Tuning a Nanobody Against the Toxin RelE

A histidine, able both to pack against neighbors and to share hydrogen bonds, projects from a helix of our target, the addiction module toxin RelE from the Parcubacteria group.

Target sequence: MRRINLTARAQKFLHKLPPKHERQVVGKIASLADNPLPSDSKQLTGYALLRRADIGEYRIIYDTEKTTLFVILIGRRNDSDVYKELRRAM

Starting nanobody: QVQLQESGGGLVQPGGSLRLSCAASGSIFNIIFMGWYRQTPGNQRELVATIANGGTTVYADSLKGRFTISRENAENTVYLQMNSLKPEDTAIYYCKYFDITSSGEPATYWGQGTQVTVSS

The predicted pose of the binder on its target:
């Protein structure tokens, strides 16, 4: 299982969630740390090194290396604000 | 069975400083973040600061600049340095650890709380 690293933006998003949703999202992150390429993940269009995966209403934007899962952003699945935040982070 | 114990709270005059500590006992496997929250009577707990694995910090906007969160990497201990304390900072301060257990399950741990009182 890879070490998990969260950006400040990802942490801020998690802190706003109801406890049940926080657990769901962190549960998905744990799953990605074990297997970063599940069948329901995709390479993010326009960002060759980044992937996306979803859980419920939420989307996780992440990058993976041999030993570490980097969670770059978390946002709502159908909200263009995730991509606005990503452009600002880049 | 993870248990968290806060220490370092107490009574302090406005403008003073306190340093809170939170130590974990038991099996902690893969910390996502550790942090501090605070609560006044009749209100929900509010975020003060968190520190993620790898050292990235987040602070509540109103507290940035006066409070500093830090951690000891080897000891599962988190600290909150509180400077320039104001009466508005009076609250019970709780530490929170968010862990991924050895079975891969998310787990949240809270301390019992330590009282901070800022009064002349």
């Amino acid at each position: 299982m890879r070490r998990i690293n969260l950006t400040a933006r990802a942490q801020k998003f998690l802190h706003k969630l109801p406890p049940k949703h926080e657990r769901q999202v962190v549960g998905k992150i744990a799953s990605l740390a074990d297997n970063p390429l599940p069948s329901d993940s995709k390479q993010l269009t326009g960002y060759a090194l980044l992937r996306r995966a979803d859980i419920g209403e939420y989307r996780i934007i992440y990058d993976t290396e041999k030993t570490t899962l980097f969670v770059i952003l978390i946002g709502r699945r159908n909200d263009s604000d995730v991509y606005k935040e990503l452009r600002r982070a880049m | 069975q993870v248990q968290l114990q806060e220490s370092g709270g107490g009574l302090v005059q406005p403008g003073g400083s306190l340093r809170l500590s939170c130590a974990a006992s038991g099996s902690i496997f893969n910390i996502i973040f550790m942090g501090w929250y605070r609560q006044t009577p009749g209100n929900q707990r509010e975020l003060v600061a968190t520190i993620a694995n790898g050292g990235t910090t987040v602070y509540a906007d109103s507290l940035k600049g006066r409070f500093t969160i830090s951690r000891e990497n080897a000891e599962n201990t988190v600290y909150l340095q509180m400077n320039s304390l104001k009466p508005e900072d009076t609250a019970i301060y709780y530490c929170k650890y968010f862990d991924i257990t050895s079975s891969g399950e998310p787990a949240t741990y809270w301390g019992q709380g330590t009282q901070v009182t800022v009064s002349s």

All structures here are computed, and every verdict on binding is a prediction drawn from a modeled interface, not a measurement. Numbering runs sequentially along each chain, without an antibody scheme. Each step modifies the parent, the best design so far.

1. Q: What does G to D at position 54 of the binder do? A: It comes out far behind in the prediction. This CDR2 glycine only grazes target N5, and with aspartate the binder cannot be placed reliably. The loop may need glycine's small size or backbone freedom.

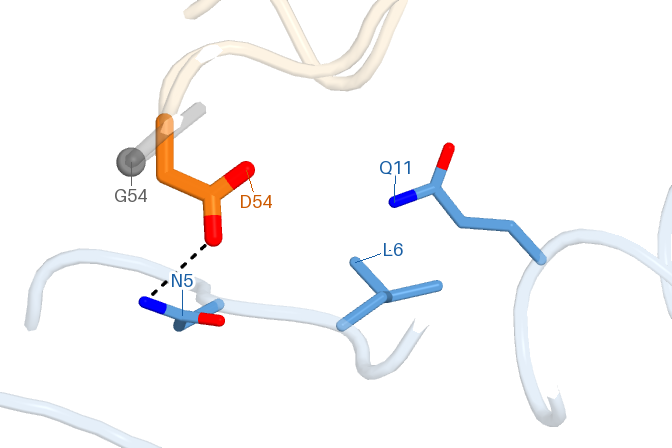
G to D at position 54, with the old residue gray, the new one orange, and target N5, L6 and Q11 blue. Here and below, any dashes link polar atoms that lie close in one sampled model; the text follows the consensus of the predictions, so the two can differ.

2. Q: Suppose we combine I to S at position 32, N to D at 53, F to T at 98 and G to S at 104? A: The set badly underperforms in silico. In the parent, I32 rests on target I4 and L6, N53 hydrogen-bonds to the target's I4 backbone, F98 covers target E22, R23 and V26, and G104 skims target A30. The variant has no dependable pose. Shrinking two hydrophobic side chains is a plausible cause, though no replacement is isolated.

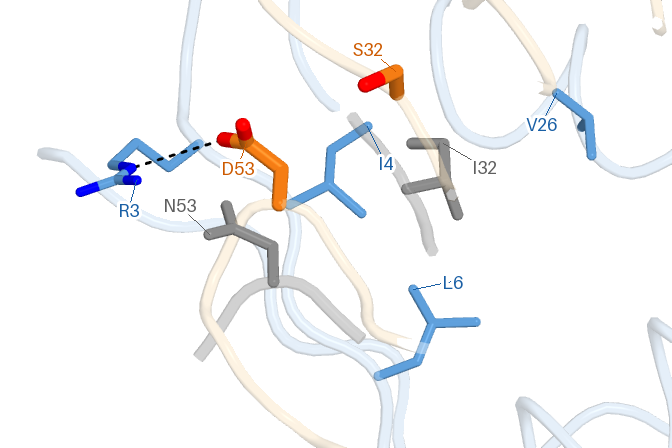
N to D at position 53 and I to S at 32, with target R3, I4, L6 and V26.

3. Q: How about I to T at position 51, N to R at 53, K to H at 96 and F to I at 98? A: The calculation strongly disfavors them. The docking becomes uncertain, so we reason from the parent, where I51 hardly meets the target and F98 lies against a helix. Histidine probably cannot sustain K96's salt bridge to target E22, and arginine at 53 would bring positive charge toward target R3.

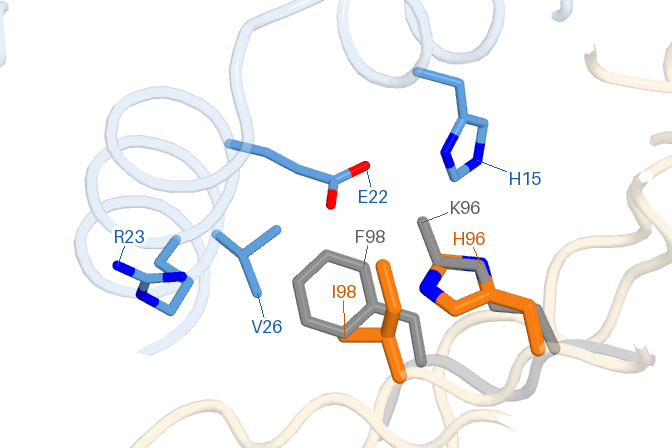
F to I at position 98 and K to H at 96, with target H15, E22, R23 and V26.

4. Q: What follows from I to Y at position 51 alone? A: It is computed to be unfavorable. Isoleucine merely brushes target Q11, and the tyrosine variant yields no trustworthy arrangement, so the contacts do not explain the loss.

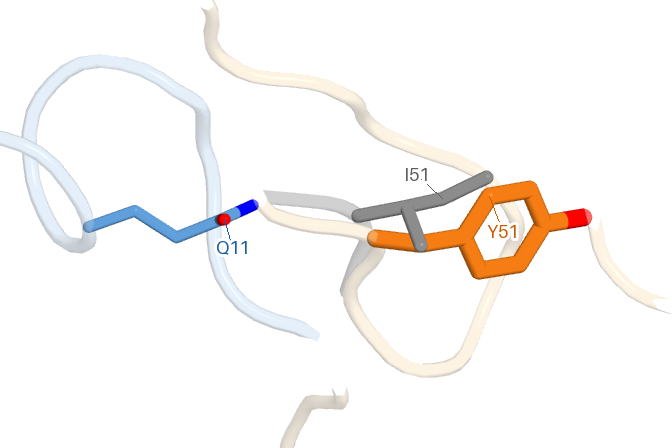
I to Y at position 51, with target Q11.

5. Q: Turning to CDR1, how does I to P at position 32 fare? A: It comes out behind in the prediction. Isoleucine packs against I4 and L6 on the target's strand, while the proline variant's placement is unresolved. Proline's short, rigid ring may fit that hydrophobic patch poorly.

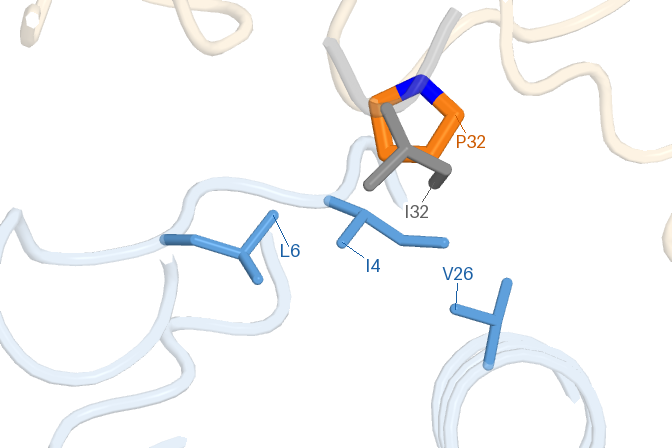
I to P at position 32, with target I4, L6 and V26.

6. Q: And I to M at position 32? A: This is predicted to destabilize the complex greatly. No credible pose replaces the packing on target I4 and L6. Methionine is hydrophobic too, but flexible and unbranched, which suggests that shape matters here.

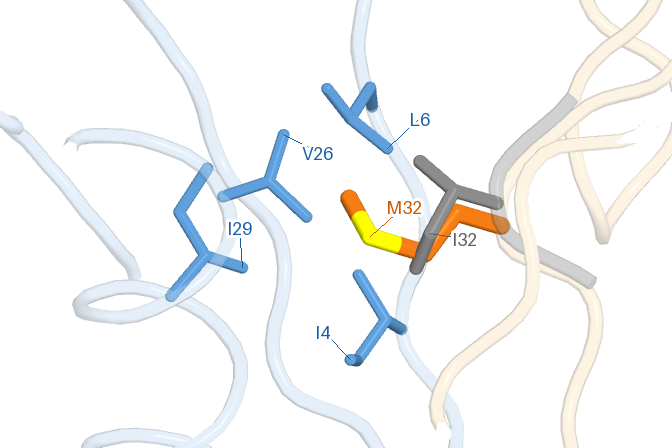
I to M at position 32, with target I4, L6, V26 and I29.

7. Q: What about I to T at position 32? A: It underperforms by a wide margin in silico. Threonine branches as isoleucine does, but would offer target I4 and L6 a hydroxyl and less carbon. With no settled structure, that mismatch remains an inference.

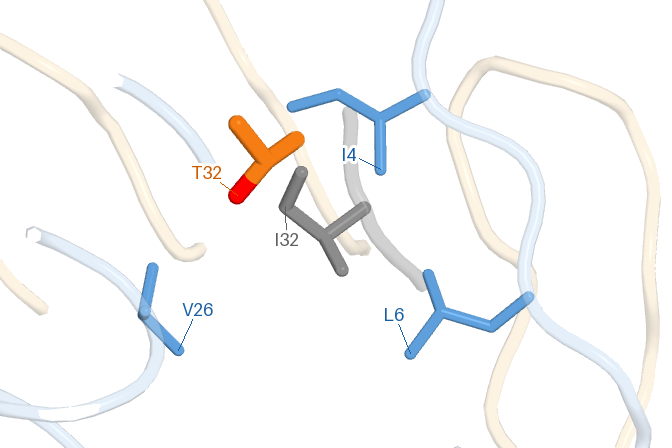
I to T at position 32, with target I4, L6 and V26.

8. Q: What happens with N to Q at position 30? A: It comes out ahead in the prediction and becomes the parent. Asparagine scarcely reaches target M1 and R2. Glutamine hydrogen-bonds to the backbone of target R2 and I4 and packs against R3 and I4, while binder N53 gains a hydrogen bond to target R3. One extra methylene apparently brings the amide within reach of the strand.

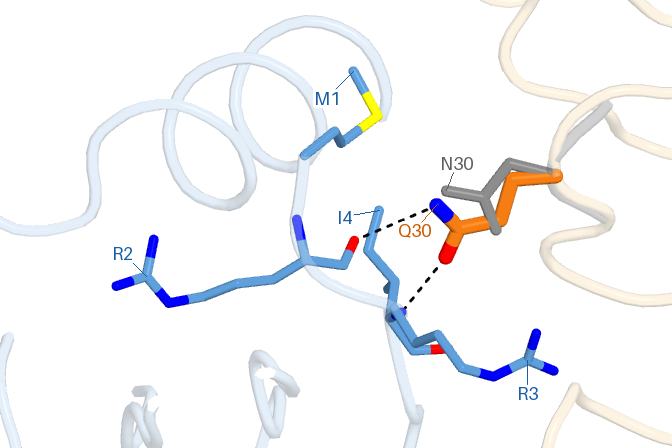
N to Q at position 30, with target M1, R2, R3 and I4.

9. Q: Where do Q to N at position 30, F to K at 33, T to Q at 50 and A to F at 52 take us? A: Far behind the parent in the prediction. The reversal at 30 undoes the previous gain. The rest alter binder F33 on target H15, A52 on target Q11, and T50, which hydrogen-bonds to both. Crowding may contribute, but no clear binding geometry emerges to confirm it.

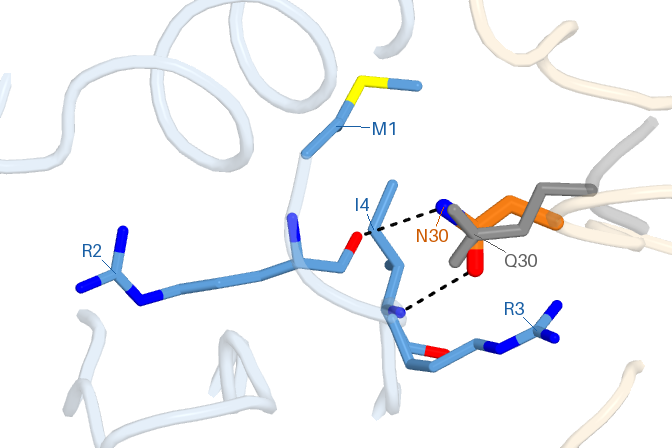
Q to N at position 30, with target M1, R2, R3 and I4.

10. Q: How does G to R at position 54 compare with the parent? A: The calculation disfavors it. Arginine packs against target N5, which glycine only grazed, but sits near the like charge of target R3. Binder N53 also loses its hydrogen bonds to target R3 and the I4 backbone. Since aspartate loses too, the trouble probably goes beyond charge to having a side chain here.

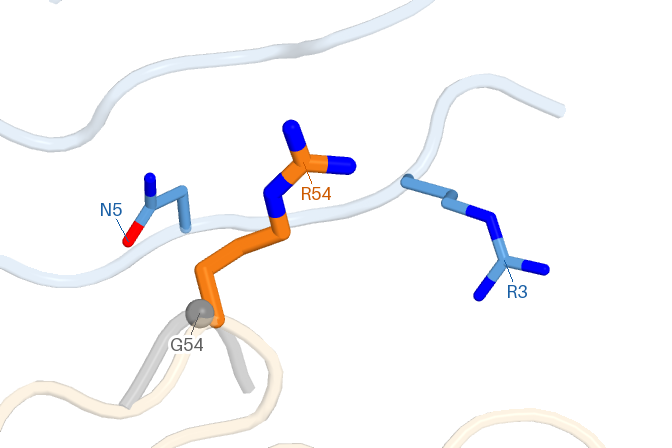
G to R at position 54, with target R3 and N5.

11. Q: What if we make V to Y at position 58, K to R at 96, I to M at 100 and P to Y at 106? A: Together they are computed to be highly unfavorable. In the parent, V58 touches target A8, Q11 and K12, K96 pairs with target E22, I100 meets target M1, V26 and A30, and P106 lies over target V26 and G27. Bulkier residues may not fit, but the new pose is uncertain and blame cannot be divided.

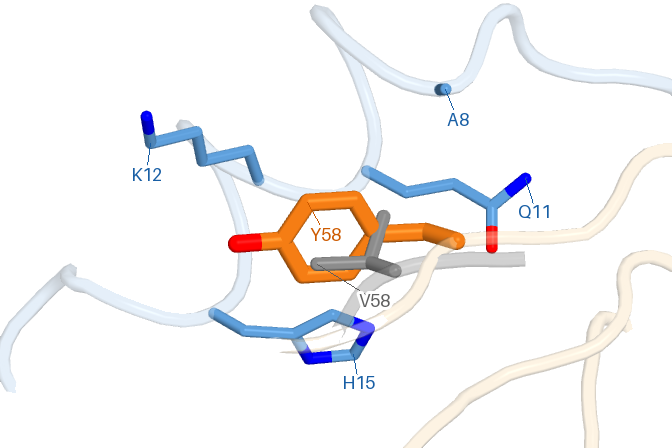
V to Y at position 58, with target A8, Q11, K12 and H15.

12. Q: What does I to L at position 32 bring? A: It underperforms in silico. Leucine keeps the packing on target I4 and L6 and even adds V26, so the contacts alone do not account for the result. Isoleucine's particular branching may simply fit better.

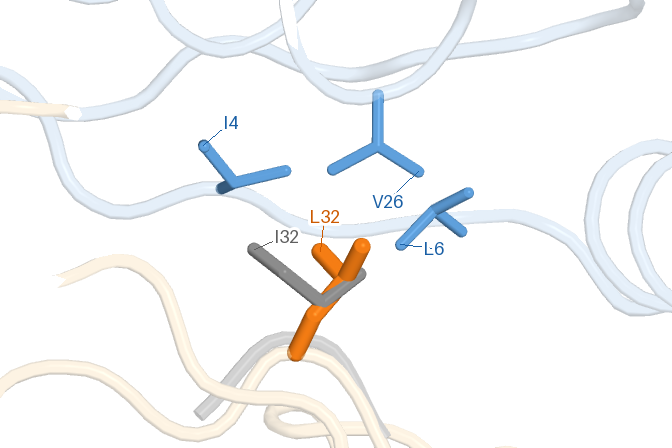
I to L at position 32, with target I4, L6 and V26.

13. Q: And T to F at position 57? A: The prediction is essentially level, and the parent stays. Either residue makes only glancing contact with target A8 and Q11. Next door, binder T56 trades packing on target A8 for hydrogen bonds to target Q11 and the L6 backbone, with no evident net benefit.

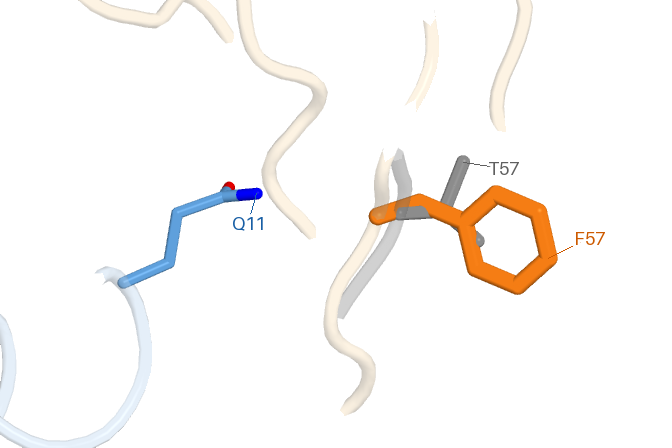
T to F at position 57, with target Q11.

14. Q: One residue along, what does V to W at position 58 do? A: It is predicted to destabilize the complex severely. Valine nestles against target A8, Q11 and K12, whereas the tryptophan variant finds no convincing placement. Its double ring is probably too large for this close approach to the helix.

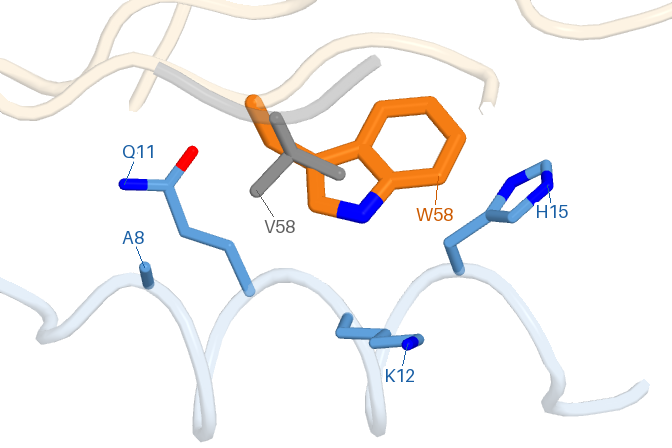
V to W at position 58, with target A8, Q11, K12 and H15.

15. Q: How does Q to L at position 30 turn out? A: It falls far behind in the prediction. Leucine's side chain cannot make glutamine's hydrogen bonds to the backbone of target R2 and I4, and the model no longer settles on a pose. The position seems to need polarity as well as reach.

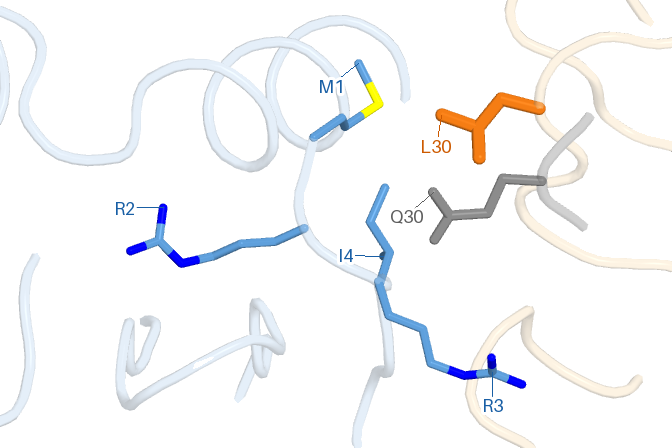
Q to L at position 30, with target M1, R2, R3 and I4.

16. Q: What about F to Y at position 33? A: It greatly outperforms the parent in silico and is carried forward. The ring still rests on target H15, and the residue now hydrogen-bonds to target E22. Binder I32 also gains packing on target V26. The likely benefit is that the hydroxyl gives a carboxylate a partner without sacrificing the aromatic contact.

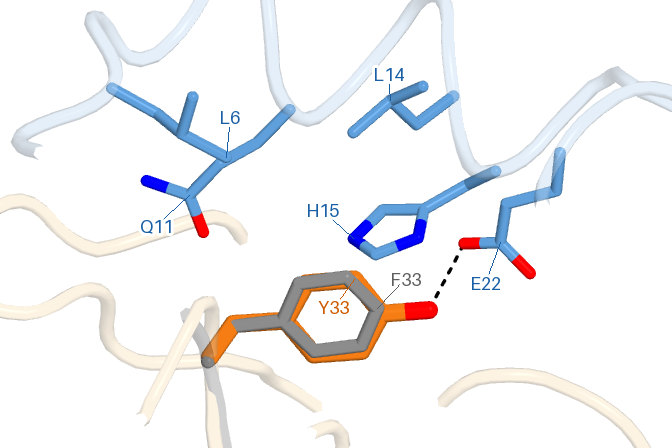
F to Y at position 33, with target L6, Q11, L14, H15 and E22.

17. Q: Suppose we join F to L at position 29, T to V at 56, F to L at 98 and D to I at 99? A: The calculation favors the set, and all four enter the parent. Binder L29 packs against target M1, which phenylalanine barely reached. V56 retains packing on target T7 and A8 and its own backbone's hydrogen bond to target Q11. L98 still meets target E22 and V26, and position 99 has no lasting contact either way. Elsewhere, binder Y33 gains packing on target L14, both Y33 and framework Y37 gain hydrogen bonds to target H15, and I100 loses target V26. A closer fit around the histidine may explain the gain, but no single replacement can claim it.

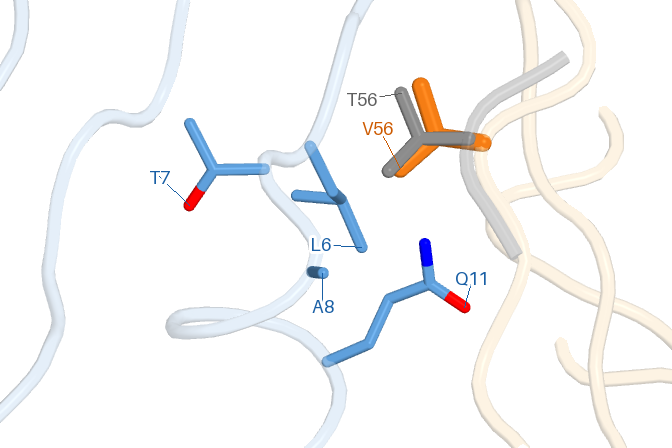
T to V at position 56, with target L6, T7, A8 and Q11.

18. Q: What comes of I to W at position 32, A to Q at 52, V to S at 56 and V to S at 58? A: The combination is computed to be very unfavorable. It enlarges the residues facing target I4, L6, V26 and Q11, and shrinks both valines beside target A8. Crowding and lost packing could both contribute, though the modeled complex is too uncertain to tell.

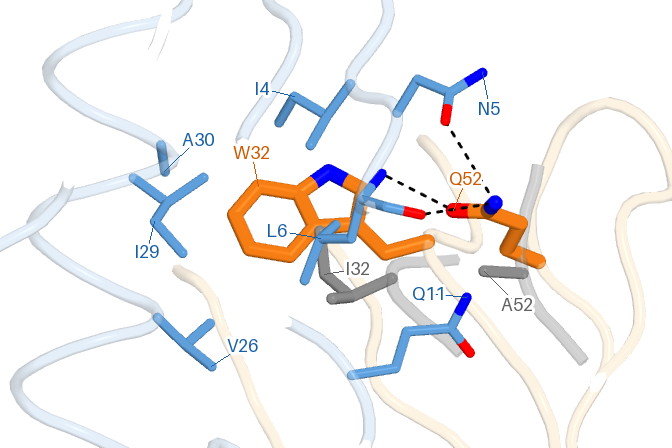
I to W at position 32 and A to Q at 52, with target residues including I4, L6, Q11 and V26.

19. Q: What happens with L to F at position 98? A: The two are about even in the prediction, so leucine stays. Phenylalanine adds target R23 to the packing on E22 and V26. However, binder Y33 loses target L14, and Y33 and Y37 lose their hydrogen bonds to target H15. These effects may cancel, and leucine alone seems not to explain step 17.

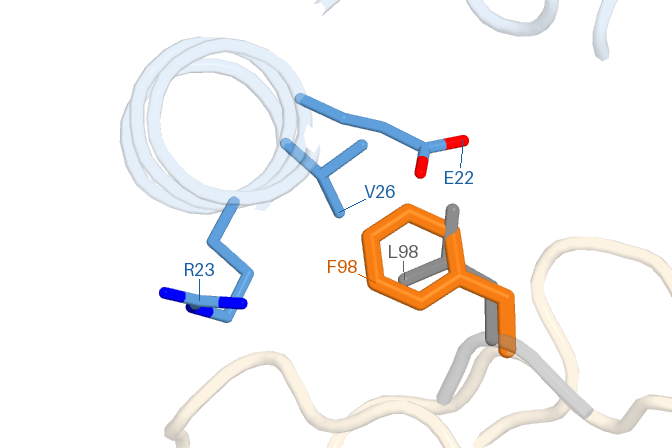
L to F at position 98, with target E22, R23 and V26.

The best design is that of step 17, far ahead of the start in the prediction and with a confidently modeled interface. It carries L29, Q30, Y33, V56, L98 and I99.

Final sequence: QVQLQESGGGLVQPGGSLRLSCAASGSILQIIYMGWYRQTPGNQRELVATIANGGVTVYADSLKGRFTISRENAENTVYLQMNSLKPEDTAIYYCKYLIITSSGEPATYWGQGTQVTVSS

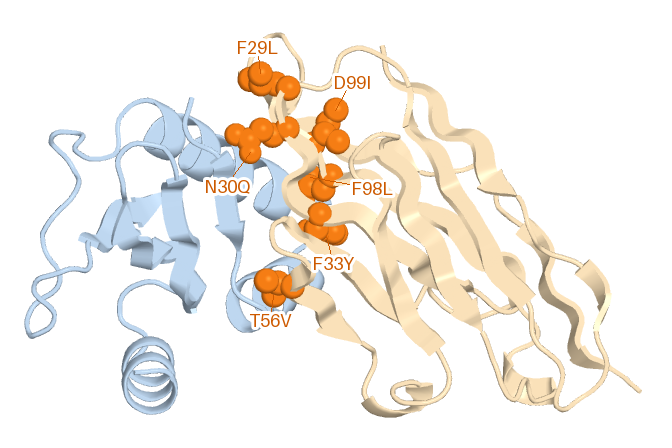
The final complex, with the target pale blue, the binder pale orange and side chains that differ from the start as orange spheres.

So what does RelE want from a binder? Along its strand, the predictions favor glutamine at binder position 30, long and polar enough to bond with the backbone, and isoleucine at 32 against target I4 and L6. Between target H15 and E22, they favor tyrosine at 33, supplying both ring and hydroxyl. The favored model also keeps binder T50 and Y37 hydrogen-bonded to target H15, N53 bonded to the strand, and K96 paired with target E22. Compact binder residues at 52, 56 and 58 line the helix around target Q11, while I100, P106 and either leucine or phenylalanine at 98 cover the helix around target V26. The predictions discourage charged replacements for the binder's G54, large aromatics at 51 or 58, loss of the amide at 30, and even close relatives of isoleucine at 32.